# A minibinder against a Chloroflexota peptidase A2 domain

This site poses a problem of mixed chemistry. On the target, a peptidase A2 domain-containing protein from a Chloroflexota bacterium, methionine, proline, leucine and tyrosine side chains lie among both acids and bases. A binder has to cover the nonpolar surface while accommodating the charges around it.

Target sequence: MYRFDNVSKPPAPYLAVVVRHPHTRAEIRIAAKLDTGAAKSVIPSSVVATLNLETMGSLSARGFNQAIDTYPVYYVELEVADLKLPMLPVIALPRQDMLLGRDILNYFIITLDGKAGAFEMHDP

Starting binder: MIEREVVKVITDDGDLLTIHLILHKLGDKLKIFIHIKNENTGKPILIEIKFRREGDVFVLREIDVPVN

The two are predicted to dock like this:
């Protein structure tokens, strides 16, 4: 059982995750928000610099301003709940938190209880 | 299950390759990641090999090679 984060307005479902360089094993613990609207997970750009991540490939996507941009792809190890993925492809954006997209969320049965400000993530 | 190995190889041309192998088994899925860096040129290659369990064996499903 996790709680929504009340620092966000309105409150949002956040949890702590570990992001790790797949080869050097350098790691950082950050907050991650569940984002069912995202197909691909997003790390903060600061994490790329902190972990000295290398780019492998690129992705073209339409931005919120209708522009099509090309984004470098990075590979990370991710620990979220009891799930550990050693080579997850992500993009980086200038944010303070990670977004967990459907590439991660689809491993779980997720219950969002907005009235209670709580959520569950289960990998049966 | 995640298993990691690193291997360093000197080619006949004298280049040093660093190869990271990552094996990830999750349920009926098996993935092998092969990251090859030529230390003399700095150019990495990543190969992702995906298998699925079918009976007693893992069957190859897909090979991906992301490039810069």
């Amino acid at each position: 059982m996790y709680r929504f984060d009340n620092v966000s307005k309105p409150p949002a479902p956040y949890l702590a995750v570990v992001v790790r360089h797949p080869h050097t094993r350098a790691e950082i613990r950050i907050a991650a928000k569940l984002d069912t609207g995202a197909a691909k997970s997003v790390i903060p750009s600061s994490v790329v610099a902190t972990l000295n991540l290398e780019t492998m490939g690129s992705l073209s996507a339409r931005g919120f301003n209708q522009a099509i941009d090309t984004y470098p792809v990075y590979y990370v190890e991710l620990e979220v709940a009891d799930l550990k993925l050693p080579m997850l492809p992500v993009i980086a954006l200038p944010r303070q938190d990670m977004l967990l997209g459907r590439d991660i969320l689809n491993y779980f049965i997720i219950t969002l209880d907005g009235k209670a400000g709580a959520f569950e993530m289960h990998d049966p | 299950m995640i298993e990691r190995e690193v291997v360093k190889v000197i080619t006949d041309d004298g280049d040093l390759l660093t190869i990271h192998l990552i094996l990830h088994k999750l349920g009926d899925k098996l993935k092998i990641f092969i990251h090859i860096k030529n230390e003399n040129t700095g150019k990495p290659i990543l190969i992702e090999i995906k298998f699925r369990r079918e009976g007693d064996v893992f069957v190859l499903r897909e090979i991906d090679v992301p490039v810069n």

The binder has 68 residues and meets the target mainly through its strands. All structures and effects on binding here are computed, and none has been tested by experiment. Each mutant is compared with the reference, meaning the best design up to that point.

## Around target P86

The first mutant changes I to E at position 2, in the binder's first strand, where isoleucine rests against target K84 and P86. It shows greatly reduced predicted binding, and no reliable bound arrangement emerges. Although glutamate might pair with the lysine, the cost of putting a charge in place of a nonpolar contact probably dominates.

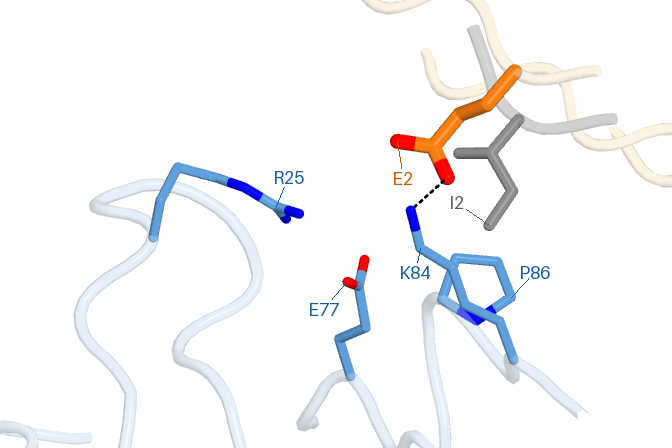
I to E at position 2 near target R25, E77, K84 and P86, with the old side chain gray, the new one orange and target residues blue. Only one of the repeated predictions is pictured each time, with dashes for its possible hydrogen bonds; the description keeps to bonds found in a majority of the models.

In the second strand, binder I22 lies against target P86 and M87. Substituting I to Y at position 22 presumably makes the binder far inferior to the reference. The complex cannot be modelled with confidence, so the cause is uncertain, but a large ring may not fit the space isoleucine fills.

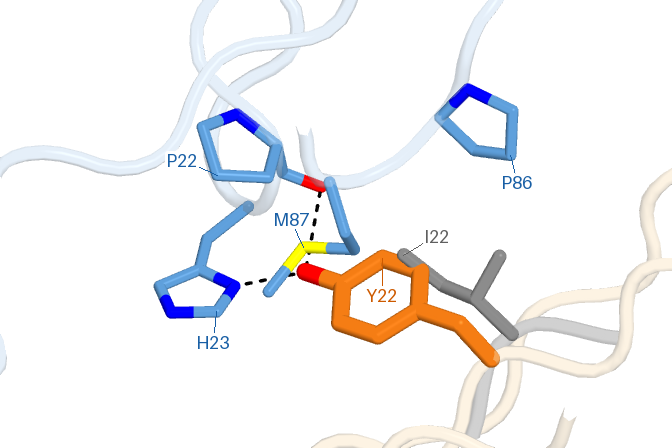
I to Y at position 22, with target P22, H23, P86 and M87.

I to L at position 22 alters the same contact with P86 and M87. This mutant is flagged for a predicted loss of affinity. Leucine keeps P86, but both it and binder L46 lose touch with target M87. Binder H35 moves its hydrogen bond from target E54 to H23, and binder K37 now meets E54. Since leucine and isoleucine are isomers, shape appears to matter here as well as size.

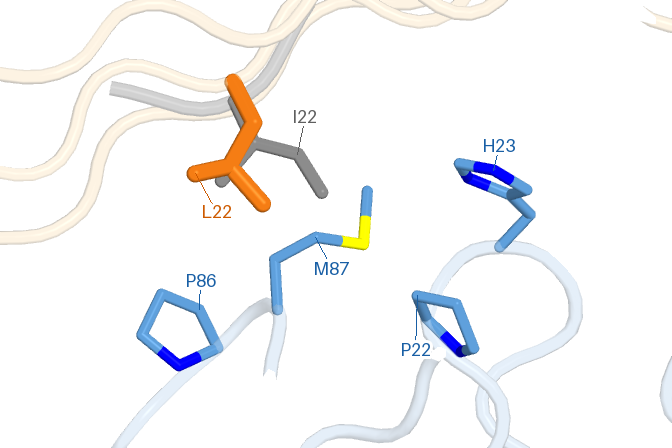
I to L at position 22, with target P22, H23, P86 and M87.

## The charged patch and the surface by target Y107

Binder R4, in the first strand, forms a salt bridge with target E77 and lies against R25, close to the positive charges of both R25 and K84. When R to Y at position 4 is introduced, predicted binding is greatly weakened, and the binder has no dependable placement. Losing the salt bridge likely outweighs any relief of repulsion.

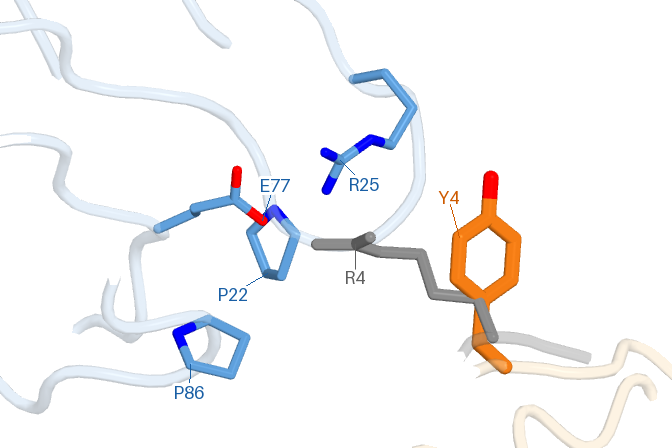
R to Y at position 4, laid onto the earlier design's pose, with target P22, R25, E77 and P86.

The next substitution is L to Y at position 26, in the second strand, where leucine touches target Y107. The mutant shows improved predicted binding and becomes the reference. Tyrosine keeps Y107, reaches target L83 and hydrogen bonds to D123, while binder P44 picks up target E54. A ring tipped with a hydroxyl plausibly suits a nonpolar surface bordered by an acid.

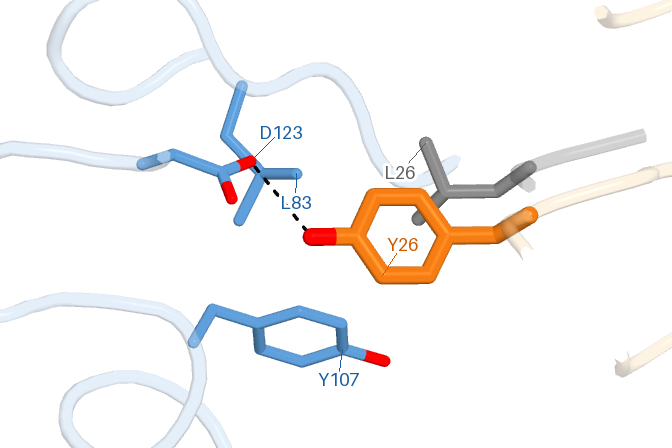
L to Y at position 26, with target L83, Y107 and D123.

In this reference, binder R4 still pairs with E77 and lies against R25, and it also hydrogen bonds to the backbone of target P22. R to L at position 4 is expected to leave the binder far inferior. No convincing complex results, probably because leucine can supply neither polar interaction.

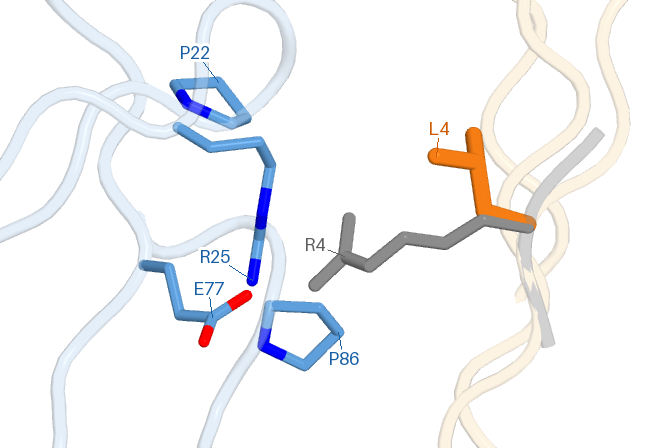
R to L at position 4, laid onto the earlier design's pose, with target P22, R25, E77 and P86.

R to Q at position 4 puts a neutral amide beside the same target residues. It is flagged for a large predicted affinity loss, again without a trustworthy model of the complex. Polarity alone seems insufficient: all three replacements lack arginine's positive charge and its reach toward E77.

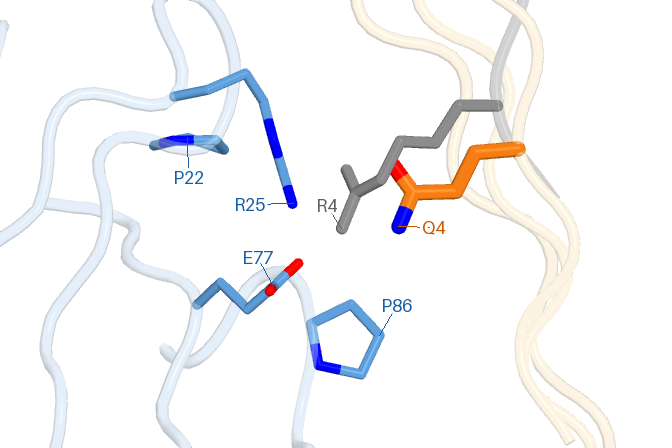
R to Q at position 4, with target P22, R25, E77 and P86.

## Target Y75, M87 and their neighbors

Binder E48, in the fourth strand, only grazes target Y75. With E to Q at position 48, predicted binding is essentially unchanged, and the reference stays. Glutamine is just as peripheral, suggesting that this charge contributes little. Elsewhere, binder N68 loses its hydrogen bond to the backbone of target G57 at no evident cost.

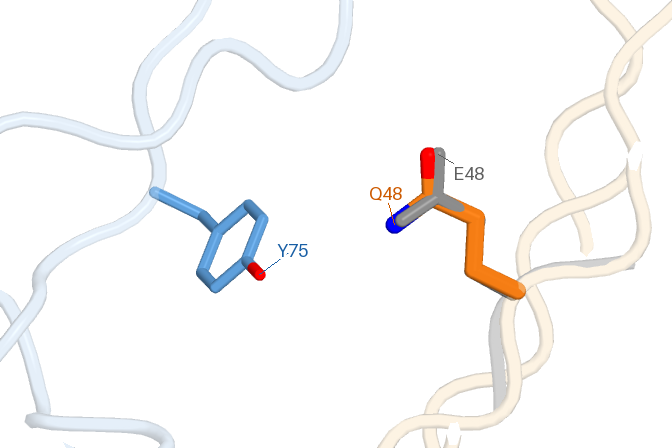
E to Q at position 48, with target Y75.

On the same strand, L to T at position 46 replaces a leucine that spans target M56, Y75 and M87. The mutant shows reduced binding in the prediction. Threonine retains only Y75, and the hydrogen bonds from binder H35 to target E54 and from binder N68 to target G57 disappear. A shorter, more polar side chain likely covers this greasy patch less well.

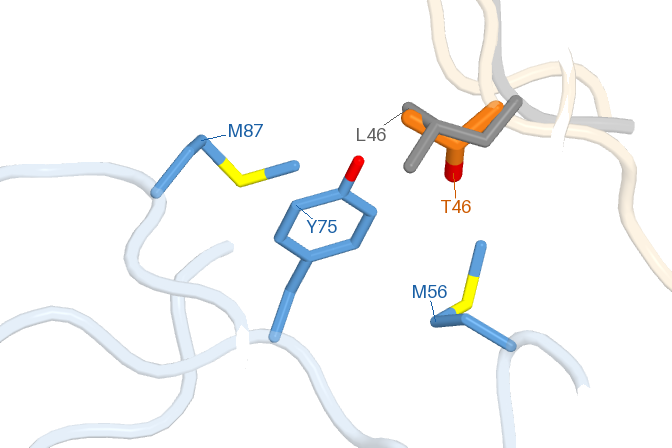
L to T at position 46, with target M56, Y75 and M87.

Binder F33, in the third strand, sits against target M87. F to Y at position 33 presumably leaves the binder on par with the reference, and it is not carried forward. The ring still meets M87, and the added hydroxyl finds no target partner.

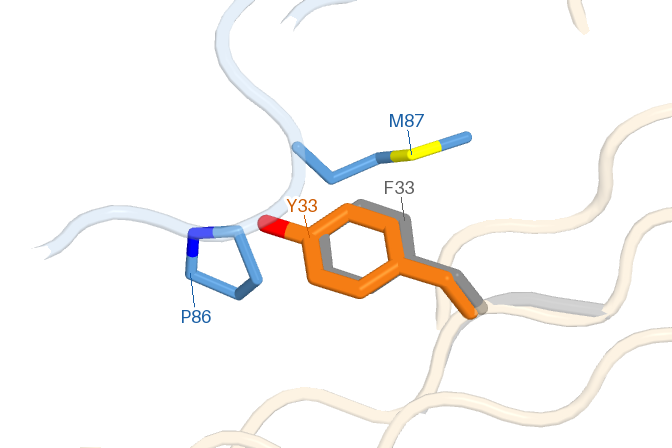
F to Y at position 33, with target P86 and M87.

Back in the first strand, I to M at position 2 replaces the isoleucine that touches target K84 and P86. The flag here is a predicted drop in affinity. Methionine keeps both contacts and adds target E77, but binder H35 switches its hydrogen bond from target E54 to H23, binder P44 leaves E54, and binder L46 leaves target M56. Together with the glutamate result, this suggests that a compact, branched hydrocarbon seats the binder better than a longer, flexible chain.

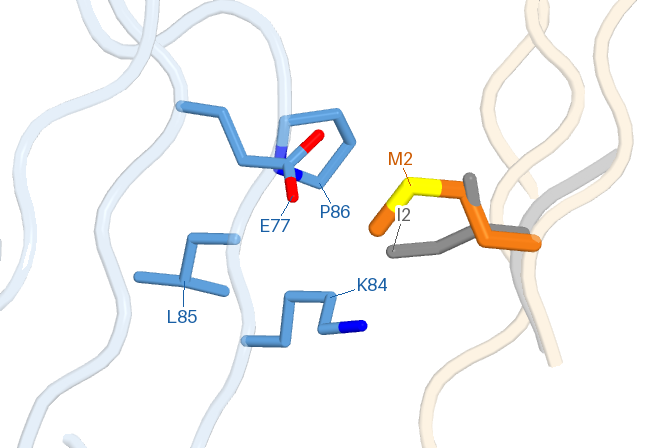
I to M at position 2, with target E77, K84, L85 and P86.

F to M at position 33 changes the side chain facing target M87 again. Once it is introduced, modelled binding is much weaker and the binder's position becomes uncertain. Because tyrosine is tolerated, the aromatic ring is probably what matters, whether for meeting M87 or for supporting the binder's own sheet.

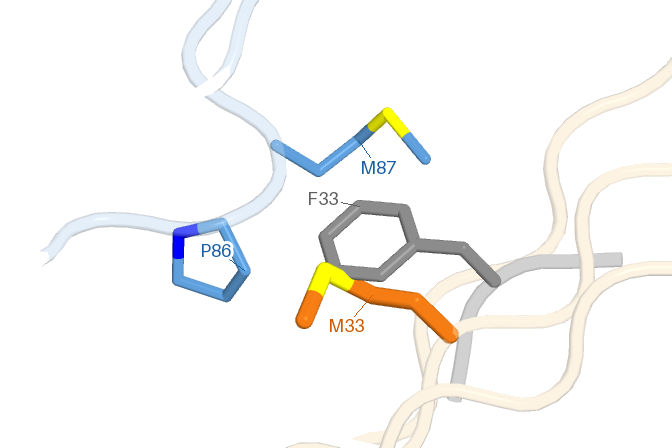
F to M at position 33, with target P86 and M87.

## The strand edge at target M56 and G57

N to T at position 68 alters the binder's terminal loop residue, which hydrogen bonds to the backbone of target G57. The mutant shows about the same predicted binding and is set aside. Threonine gives up that bond and leans on target M56, which binder L46 no longer touches. These changes may offset one another, or each may matter little.

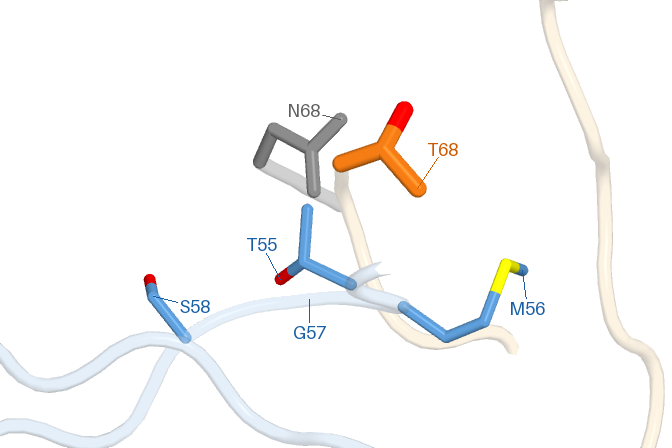
N to T at position 68, with target T55, M56, G57 and S58.

Binder P44, in the fourth strand, contacts target E54 and M56. P to A at position 44 is predicted to make the binder superior, and this mutant becomes the reference. Alanine keeps only M56, binder L46 loses target M56 and M87, and binder H35 loses its hydrogen bond to E54. The contacts do not explain the gain. One possibility is that restoring a backbone NH and removing proline's constraint lets the strand settle better.

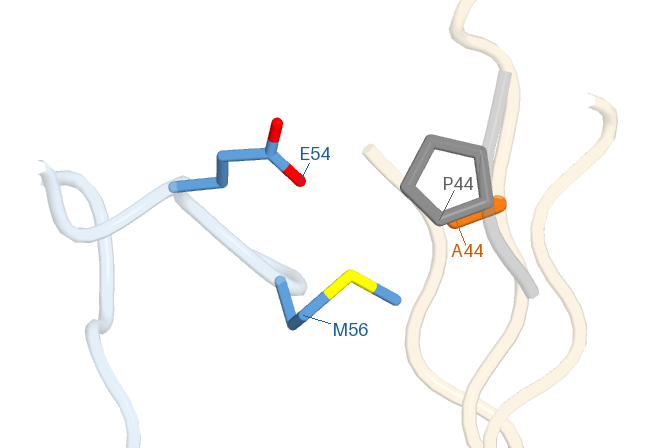
P to A at position 44, with target E54 and M56.

In the fifth strand, binder V67 makes a backbone-to-backbone hydrogen bond with target G57. V to T at position 67 is flagged as a possible neutral change in predicted affinity, so valine stays. The bond persists, as one would expect when it involves only main-chain atoms and the two side chains are similar in shape.

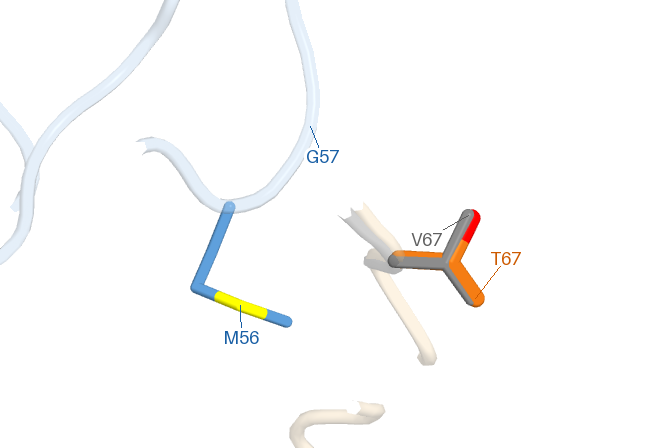
V to T at position 67, with target M56 and G57.

Its neighbor, binder P66, only brushes target M56, G57 and Y75. When P to V at position 66 is introduced, predicted binding improves, and the substitution is kept. Valine settles against M56, and binder H35 regains its hydrogen bond to target E54. The benefit may come both from that nonpolar contact and from valine's preference for strands, right beside the backbone pairing with G57.

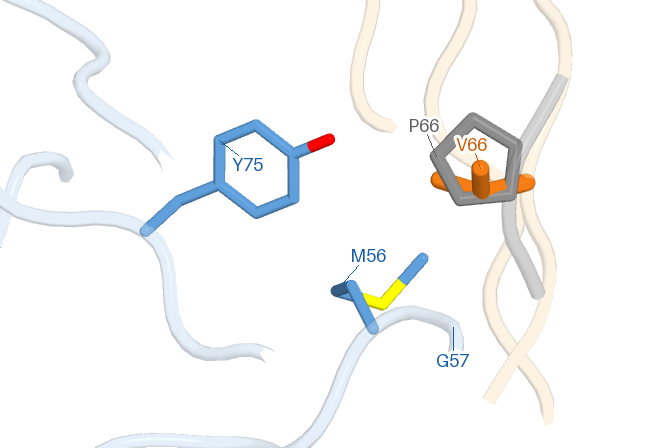
P to V at position 66, with target M56, G57 and Y75.

## The whole interface

The best design carries L to Y at position 26, P to A at position 44 and P to V at position 66. Its predicted binding is far better than that of the starting binder, and its interface is modelled with confidence.

Final binder: MIEREVVKVITDDGDLLTIHLILHKYGDKLKIFIHIKNENTGKAILIEIKFRREGDVFVLREIDVVVN

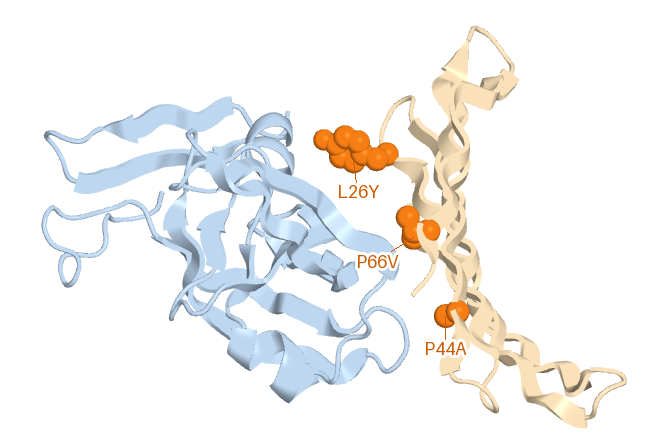
The final complex, with the target pale blue, the binder pale orange and side chains that differ from the start shown as orange spheres.

## What the target asks of a binder

The predictions favor arginine at binder position 4, paired with target E77 despite the nearby R25; the uncharged replacements tried all fare much worse. Around target P86 and M87, they favor isoleucine at binder positions 2 and 22 and an aromatic ring at 33. Glutamate or methionine at 2, tyrosine or leucine at 22, and methionine at 33 are best avoided.

Tyrosine is favored at binder position 26, where it covers target L83 and Y107 and hydrogen bonds to D123. Leucine is preferred to threonine at 46, although in the final model it retains only target Y75. Beside target M56, the predictions favor alanine at binder position 44 and valine at 66 over proline. Binder positions 48, 67 and 68 accept the conservative substitutions tried, making them reasonable places for variation, with the backbone pairing between binder residue 67 and target G57 left intact.